User: The target is a TPM domain-containing protein from Phyllobacteriaceae.

Target sequence: MLTDDLITRIEAAVPALDGRAKEAADLAELVRRKALPQAAVTVFVLPLGLRPRSEGDAAAGAFTQMLDETVGVLLVVRAAGDASGSRALPRIGELVDALIAAIAGWGPDGAIGVFRVARGQLLSAEAGAVMYQLDFSIQRQVRNLA

Starting binder: DDDDDIRVTKQKDDGVILRLDGADEDRTVIVQFYVVDKDGEELVDEKTVTAEPDKDTTVPYPDDYKNELFKITVIDADDGEELIVFFAMYRDR

Backbone model:
């Protein structure tokens, strides 16, 4: 699965995040328990869906369509006692740069393309955490023979 | 730049703030809320929101779903184009 590949890449390529990449279901469970991640820094890898790059093309008895698959990387930094975010924000910047360096231009084995940065946004969160959502997109091909 | 831009400016414990930048007129979007769990996601609410140029618009989370993780999609009400997709958390105080 693409999210598993991305978790593996993040943990291998960003030492500060080794053992700290989790899935969307893990975040959902924490929210239901009214909890934050225990670690000072955690990332959650979130599937954001498929979008067509084109309407497709039918030629020579085949249909081909290029798609973008988008995956979000939600970076969570604990900010207890840091109401202004003055300690958490520089840490977020360093990790965002490291995530971009690790992922942009890389693709898992068997992929036809590589990830590119699609979007990055600082999200303000209450209750002692600061969050940044960083989205990456990769090409995918659909090909169906007529 | 000849396209307007709608973005999330803030995630609060009980809702999100959207902002429409660079537009000459209001833009109407549909905000869809999917609850996320280990088995996938389920659409639980949908709100039609009109965003005014260069102003913040508050979109509350559905009241019945406190302490849930949402996947939120913002789509253009006129053509169904998906404009933003993001995750947000309803945190009960």
């Amino acid at each position: 699965m693409l999210t598993d590949d991305l978790i593996t890449r993040i943990e291998a390529a960003v030492p500060a995040l080794d053992g700290r990449a989790k899935e969307a279901a893990d975040l959902a469970e924490l929210v239901r328990r009214k909890a934050l991640p225990q670690a000072a820094v955690t990332v959650f890898v979130l599937p954001l869906g498929l979008r067509p790059r084109s309407e497709g093309d039918a030629a020579a008895g085949a249909f081909t369509q290029m798609l973008d698959e988008t995956v979000g990387v939600l970076l969570v930094v604990r900010a207890a006692g840091d109401a202004s975010g003055s300690r958490a924000l520089p840490r977020i910047g360093e990790l965002v740069d490291a995530l971009i360096a690790a992922i942009a231009g890389w693709g898992p084995d068997g992929a036809i393309g590589v990830f590119r940065v699609a979007r990055g946004q600082l999200l303000s969160a209450e209750a002692g955490a600061v969050m940044y959502q960083l989205d990456f997109s990769i090409q995918r091909q659909v090909r169906n023979l007529a | 730049d000849d396209d307007d831009d709608i973005r999330v400016t803030k995630q609060k414990d009980d809702g999100v703030i959207l902002r429409l930048d660079g537009a000459d007129e209001d833009r109407t979007v549909i905000v869809q809320f999917y609850v996320v769990d280990k088995d996938g996601e389920e659409l639980v609410d949908e709100k039609t929101v009109t965003a005014e140029p260069d102003k913040d618009t508050t979109v509350p989370y559905p009241d019945d779903y406190k302490n849930e993780l949402f996947k939120i999609t913002v789509i253009d009400a006129d053509d169904g184009e998906e404009l933003i997709v993001f995750f947000a958390m309803y945190r009960d105080r």

Model: All structures and binding effects here are computed rather than measured.

User: What's the binding outcome of R91W?

Model: A predicted reduction. Binder R91 only grazes target L36, while tryptophan rests against V31, L36 and M131. Binder D37 gains a salt bridge to target R32, but D92 loses its own to K34, which may offset the added hydrophobic contact.

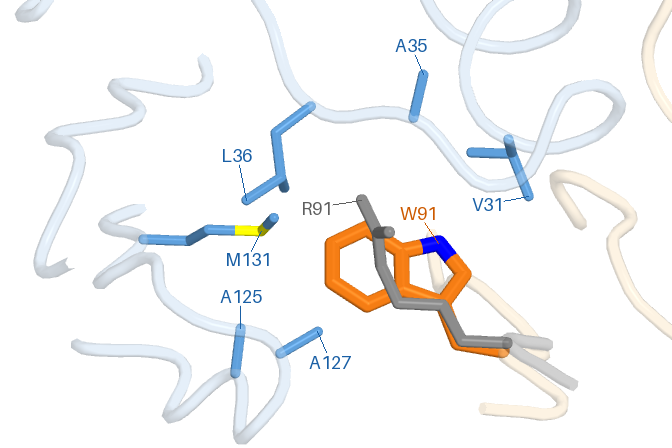
R91W near target V31, L36 and M131, with the old side chain gray, the new one orange and target residues blue. Dashes in these pictures mark polar contacts in a single prediction; the text counts only contacts that most of the models share.

User: Does N67E+L69G+K71A+F86T improve binding to the target?

Model: No, predicted binding is far worse, with no reliable placement of the binder. Glycine removes the side chain that covers target L27 and A28, a plausible cause, though the other replacements may contribute.

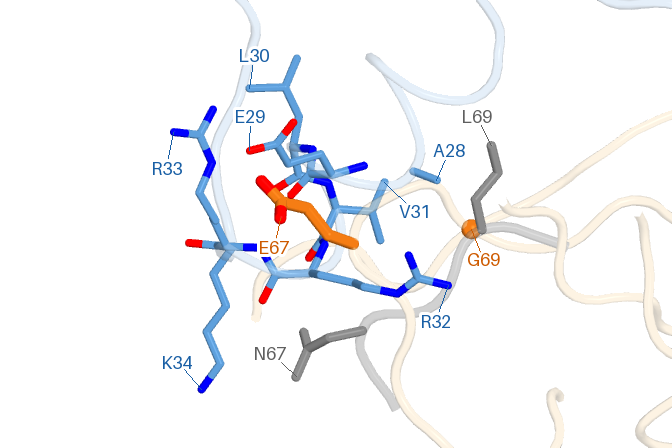
L69G and N67E overlaid on the earlier pose, near target A28, R32 and K34.

User: Gain, loss or no change from Q11M+E68K+R91K?

Model: A large predicted loss, and the docking becomes uncertain. Binder E68 pairs with target R32, so lysine there would put like charges together. Methionine also alters the residue touching target L123.

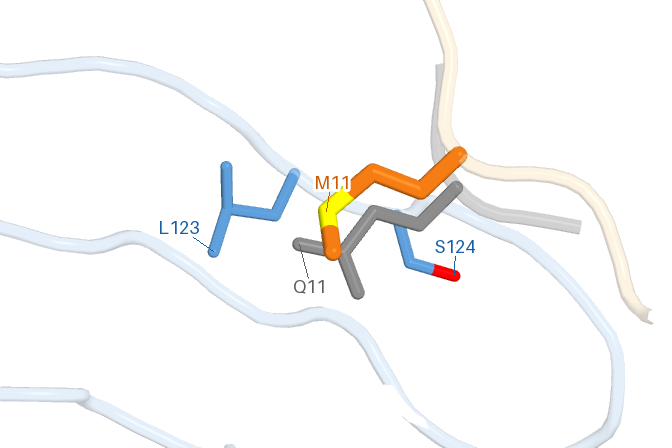
Q11M beside target L123 and S124.

User: What's the outcome of V8N+E68K+L69I+F86N?

Model: A steep predicted reduction, without a dependable pose. The charge reversal facing target R32 recurs, while isoleucine reshapes the side chain over L27 and A28. Neither effect is isolated.

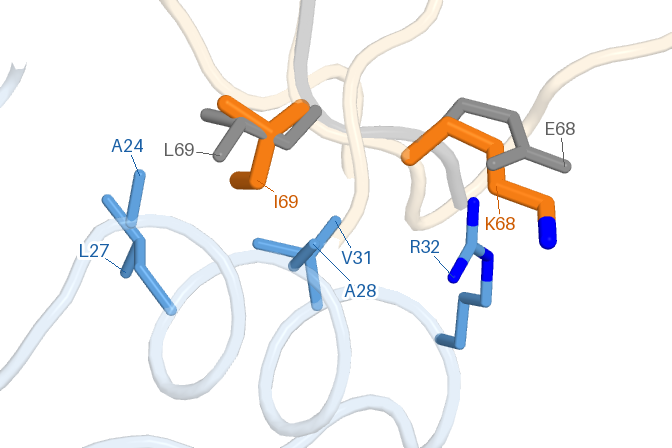
L69I and E68K overlaid on the earlier pose, near target L27, A28 and R32.

User: Does T9I+Q11F+L69I+Y90R improve binding?

Model: No, it is predicted to be much worse, with no clear binding arrangement. Binder T9 and Y90 have only marginal contacts, so disturbing Q11 against target L123, or L69 against L27 and A28, may matter more.

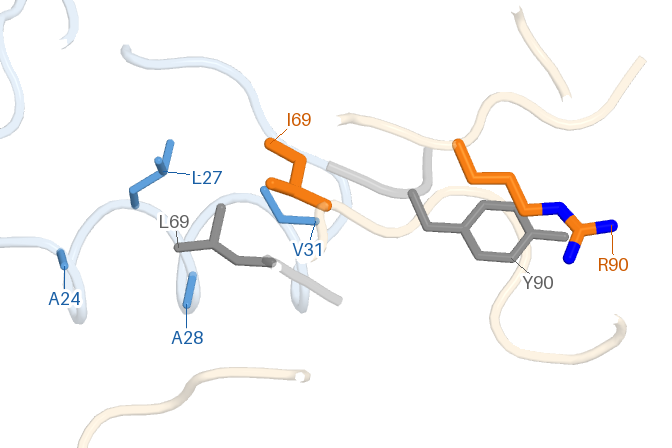
L69I and Y90R near target L27, A28 and V31.

User: Gain, loss or no change from E82V?

Model: A predicted gain, making this design the incumbent. The binder's salt bridge to target R51 gives way to a backbone hydrogen bond, and binder R93 now lies against target E126, pairing with its charge. Valine may let the loop settle more favorably.

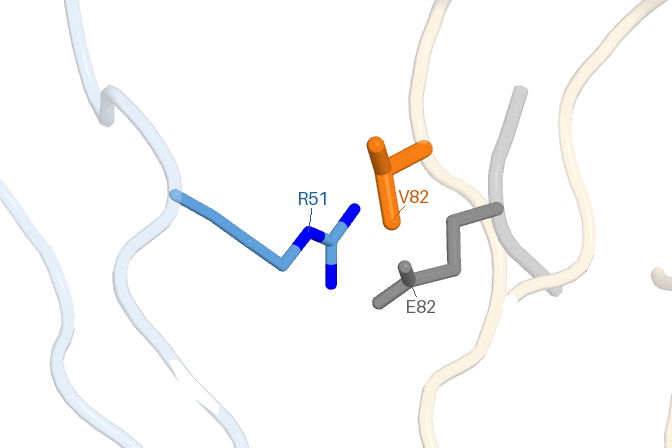
E82V beside target R51.

User: What's the outcome of T9I+E41V+N67D+L83F?

Model: A predicted reduction from the incumbent. Aspartate keeps the backbone bond to target R32 and adds a salt bridge to K34, and binder D5 pairs with target R119. However, position 9 loses its hydrogen bond to target Q121, and packing against R32 and E126 diminishes. Those losses may outweigh the new charge pairs.

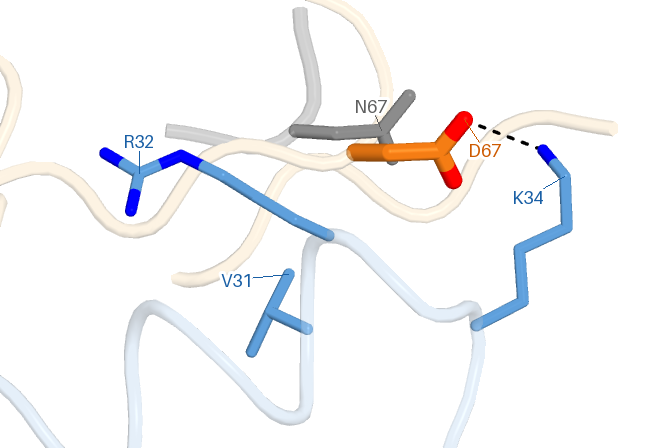
N67D near target V31, R32 and K34.

User: Does E68V improve binding?

Model: No, predicted binding falls sharply and no trustworthy pose remains. Binder E68 both lies along target R32 and complements its charge. Valine is short and neutral, and as the only replacement, it points directly to this glutamate's importance.

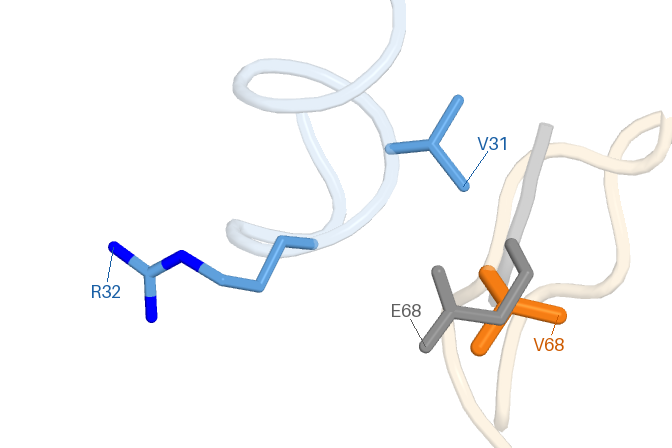
E68V beside target V31 and R32.

User: Gain, loss or no change from E68D+R91F+R93H?

Model: A predicted loss. Aspartate keeps the salt bridge to target R32 but not the packing, and histidine gives up target E126. Binder V82 also loses its bond to target R51. Phenylalanine's new contacts with target V31, K34 and L36, plus gains elsewhere, apparently cannot compensate.

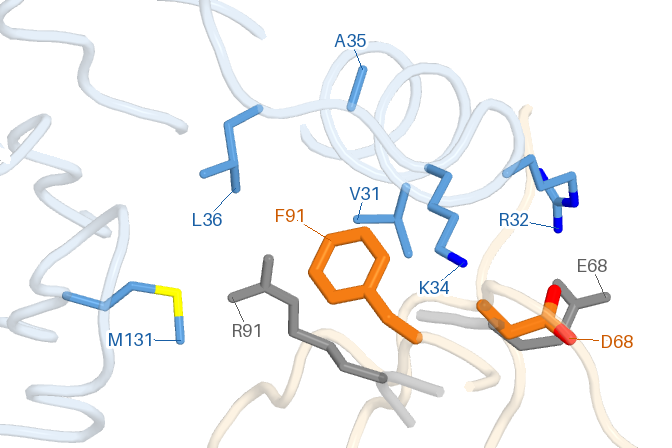
R91F and E68D near target V31, R32, K34 and L36.

User: What's the outcome of Q11V+V82S+M89P?

Model: A large predicted reduction. Binder M89 spans target L27, V31 and M131, whereas proline retains only M131 and suits a strand poorly. Serine loses the hydrogen bond to target R51, and contacts with R32 thin out. V11 adds a backbone bond to target L123, seemingly too little to offset this.

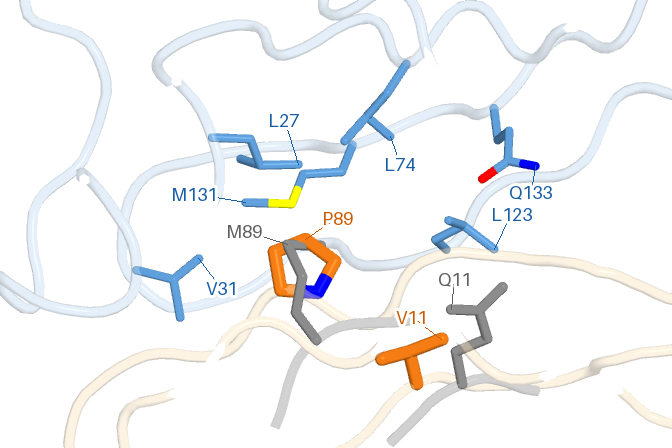
M89P and Q11V near target L27, V31, L123 and M131.

User: Does V82W improve binding?

Model: No, it makes predicted binding worse. Tryptophan only skims target L50 and R51, the backbone bond to R51 disappears, and binder R93 stops packing against target E126. The ring may be too bulky for this loop's arrangement.

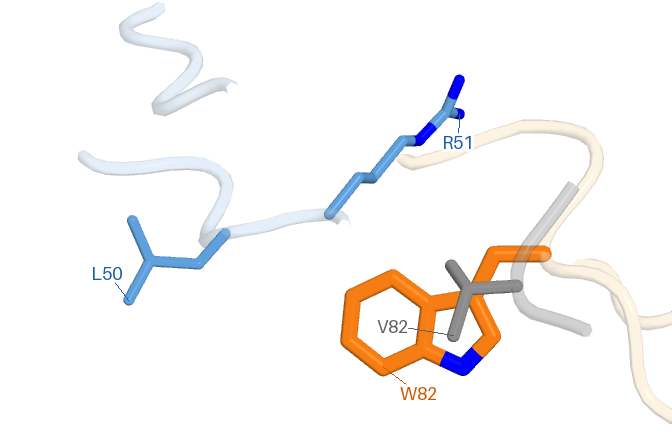
V82W beside target L50 and R51.

User: Gain, loss or no change from E68T?

Model: A predicted loss. Threonine brushes target V31 but gives up both the packing and the salt bridge with R32, and binder V36 loses its backbone bond to that arginine. Polarity alone seems a poor substitute for glutamate's reach and charge.

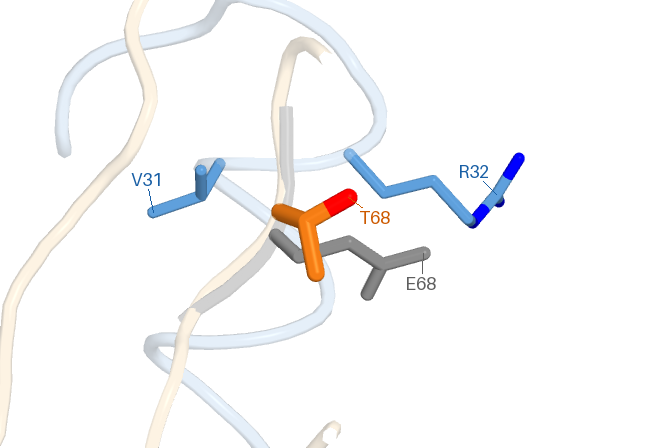
E68T beside target V31 and R32.

User: What's the outcome of E68D+K71I+D92E?

Model: A large predicted reduction. Aspartate again pairs with target R32 without packing against it. Isoleucine gains contact with target L48, E92 stays marginal near K34, and binder R91 takes over from R93 in pairing with target E126. These changes don't readily explain so steep a drop.

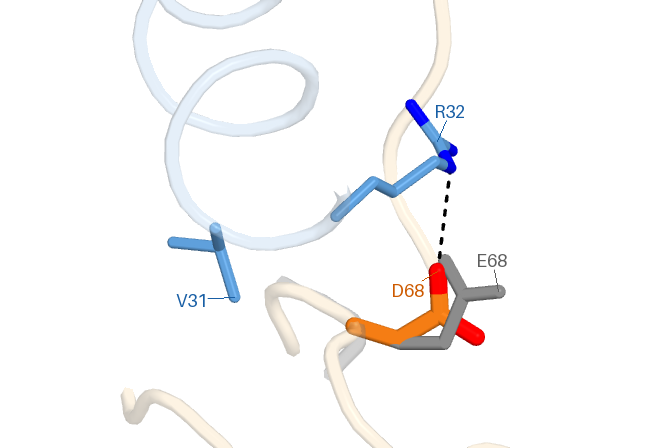
E68D beside target V31 and R32.

User: Does Q11F+E41H+L69V+F86W improve binding?

Model: No, the prediction is far worse, with the binder's position unresolved. Valine shortens the side chain over target L27 and A28, while larger rings arrive at binder positions 11 and 86. Lost packing or crowding could be responsible.

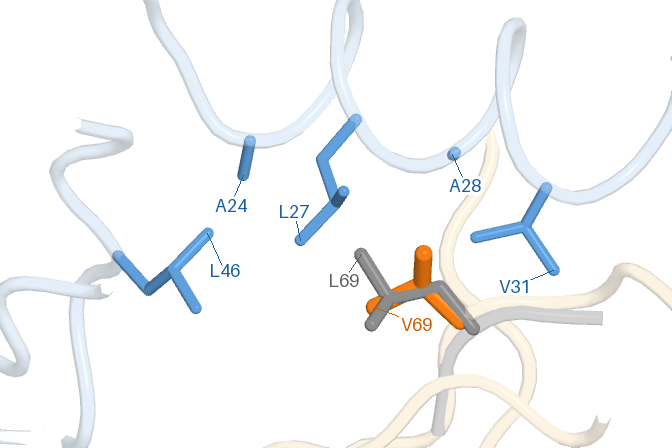
L69V overlaid on the earlier pose, near target L27, A28 and V31.

User: Gain, loss or no change from V8I+T9I+L83I+V85L?

Model: A large predicted loss, with no credible pose. In the incumbent, binder V8 and T9 hydrogen-bond to target Q121, and V85 touches L48 and bonds to R119. These bonds use the binder's backbone, so even modest side-chain changes may disrupt them by shifting the strands.

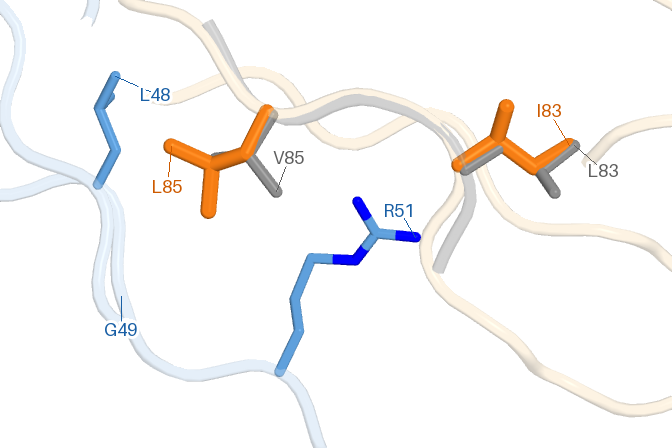
V85L and L83I overlaid on the earlier pose, near target L48 and R51.

User: What's the outcome of R7Q+I84N+F87A?

Model: A large predicted improvement, and this becomes the incumbent. The pose shifts. Binder position 87 trades contact with target L46 for L74 and a backbone bond to Q133. N84 lies against target R119 and hydrogen-bonds to Q121, where isoleucine only grazed R119. Q7 makes little contact, but neighboring D5 and I6 now engage target R119. Removing the ring may let the strand sit closer, though no replacement can be credited alone.

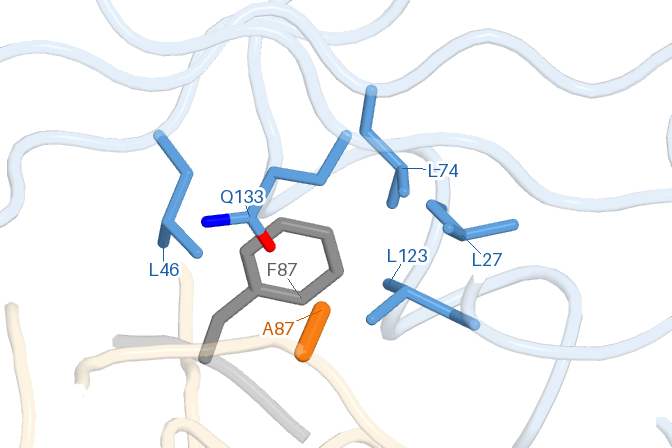
F87A near target L46, L74 and Q133.

User: Does E41Q+Y61F+V85S+R91W improve binding?

Model: Yes, in the predictions, so all are carried forward. Glutamine hydrogen-bonds to the backbone of target P47, serine preserves valine's contacts with L48 and Q133, and F61 has no lasting target contact. Tryptophan exchanges a salt bridge with target E126 for broader packing on V31, K34 and L36, while binder M89 regains target L27. Some contacts go, including binder Q11's with target L123. R91W alone was unfavorable earlier, so its value may depend on the shifted pose or its companions.

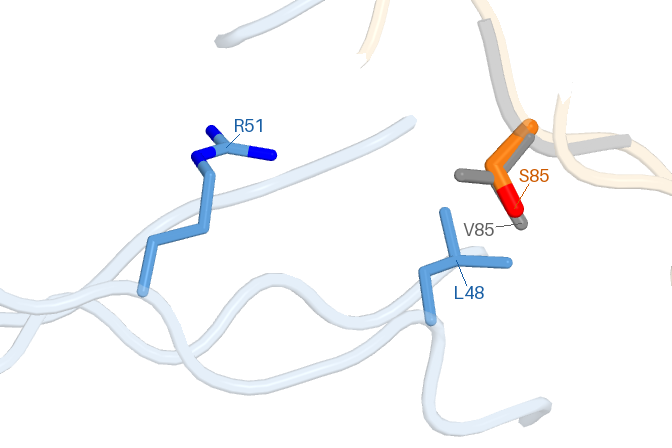
V85S beside target L48 and R51.

User: Gain, loss or no change from I6Q+V8F+K38L+L69Y?

Model: A large predicted loss, leaving no convincing pose. Tyrosine may crowd target L27 and A28, where leucine fits, and I6Q changes a residue whose backbone bonds to target R119. The cause cannot be singled out.

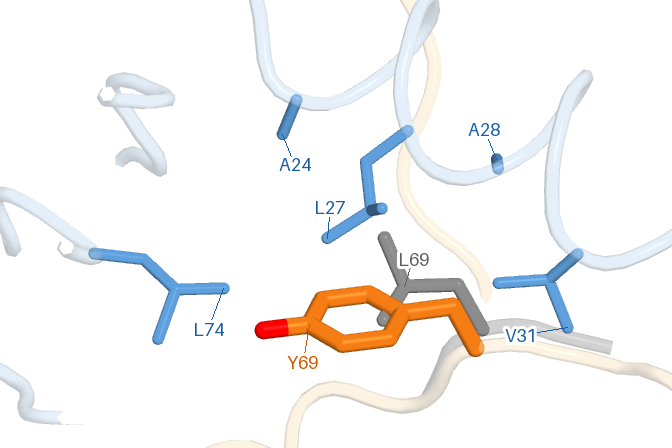
L69Y overlaid on the earlier pose, near target L27, A28 and V31.

User: Which design is best overall, and what does this target want?

Model: The best carries R7Q+E41Q+Y61F+E82V+I84N+V85S+F87A+R91W. It is predicted to bind far better than the start, with a confidently modelled interface.

Final binder: DDDDDIQVTKQKDDGVILRLDGADEDRTVIVQFYVVDKDGQELVDEKTVTAEPDKDTTVPFPDDYKNELFKITVIDADDGEVLNSFAAMYWDR

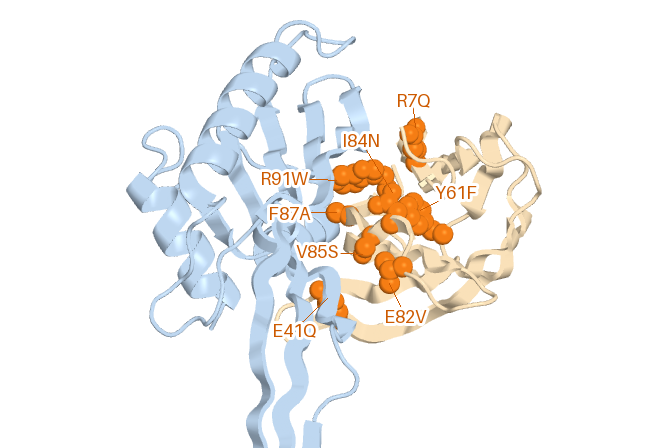
The final complex, with the target pale blue, the binder pale orange and side chains changed from the start as orange spheres.

The predictions favor glutamate at binder position 68, long and charged enough to engage target R32. They also favor hydrophobic cover for target L27, A28, V31, L36 and M131, supplied by binder L69, M89 and, in the final context, W91.

Along the target's strands, they favor compact side chains and hydrogen bonds: binder V82 by R51, N84 by R119 and Q121, and S85 and A87 with backbone bonds to Q133. Binder D5 complements target R119, and Q41 bonds to the backbone of P47. Among the replacements kept, only E82V shows its benefit in isolation.

The predictions argue against shortening, neutralizing or reversing binder E68, and against a bulky ring at 82. Replacing L69 or putting proline at 89 also looks risky, although those changes appear only in combinations. Extra salt bridges or hydrophobic contacts do not guarantee better predicted binding when existing contacts are lost.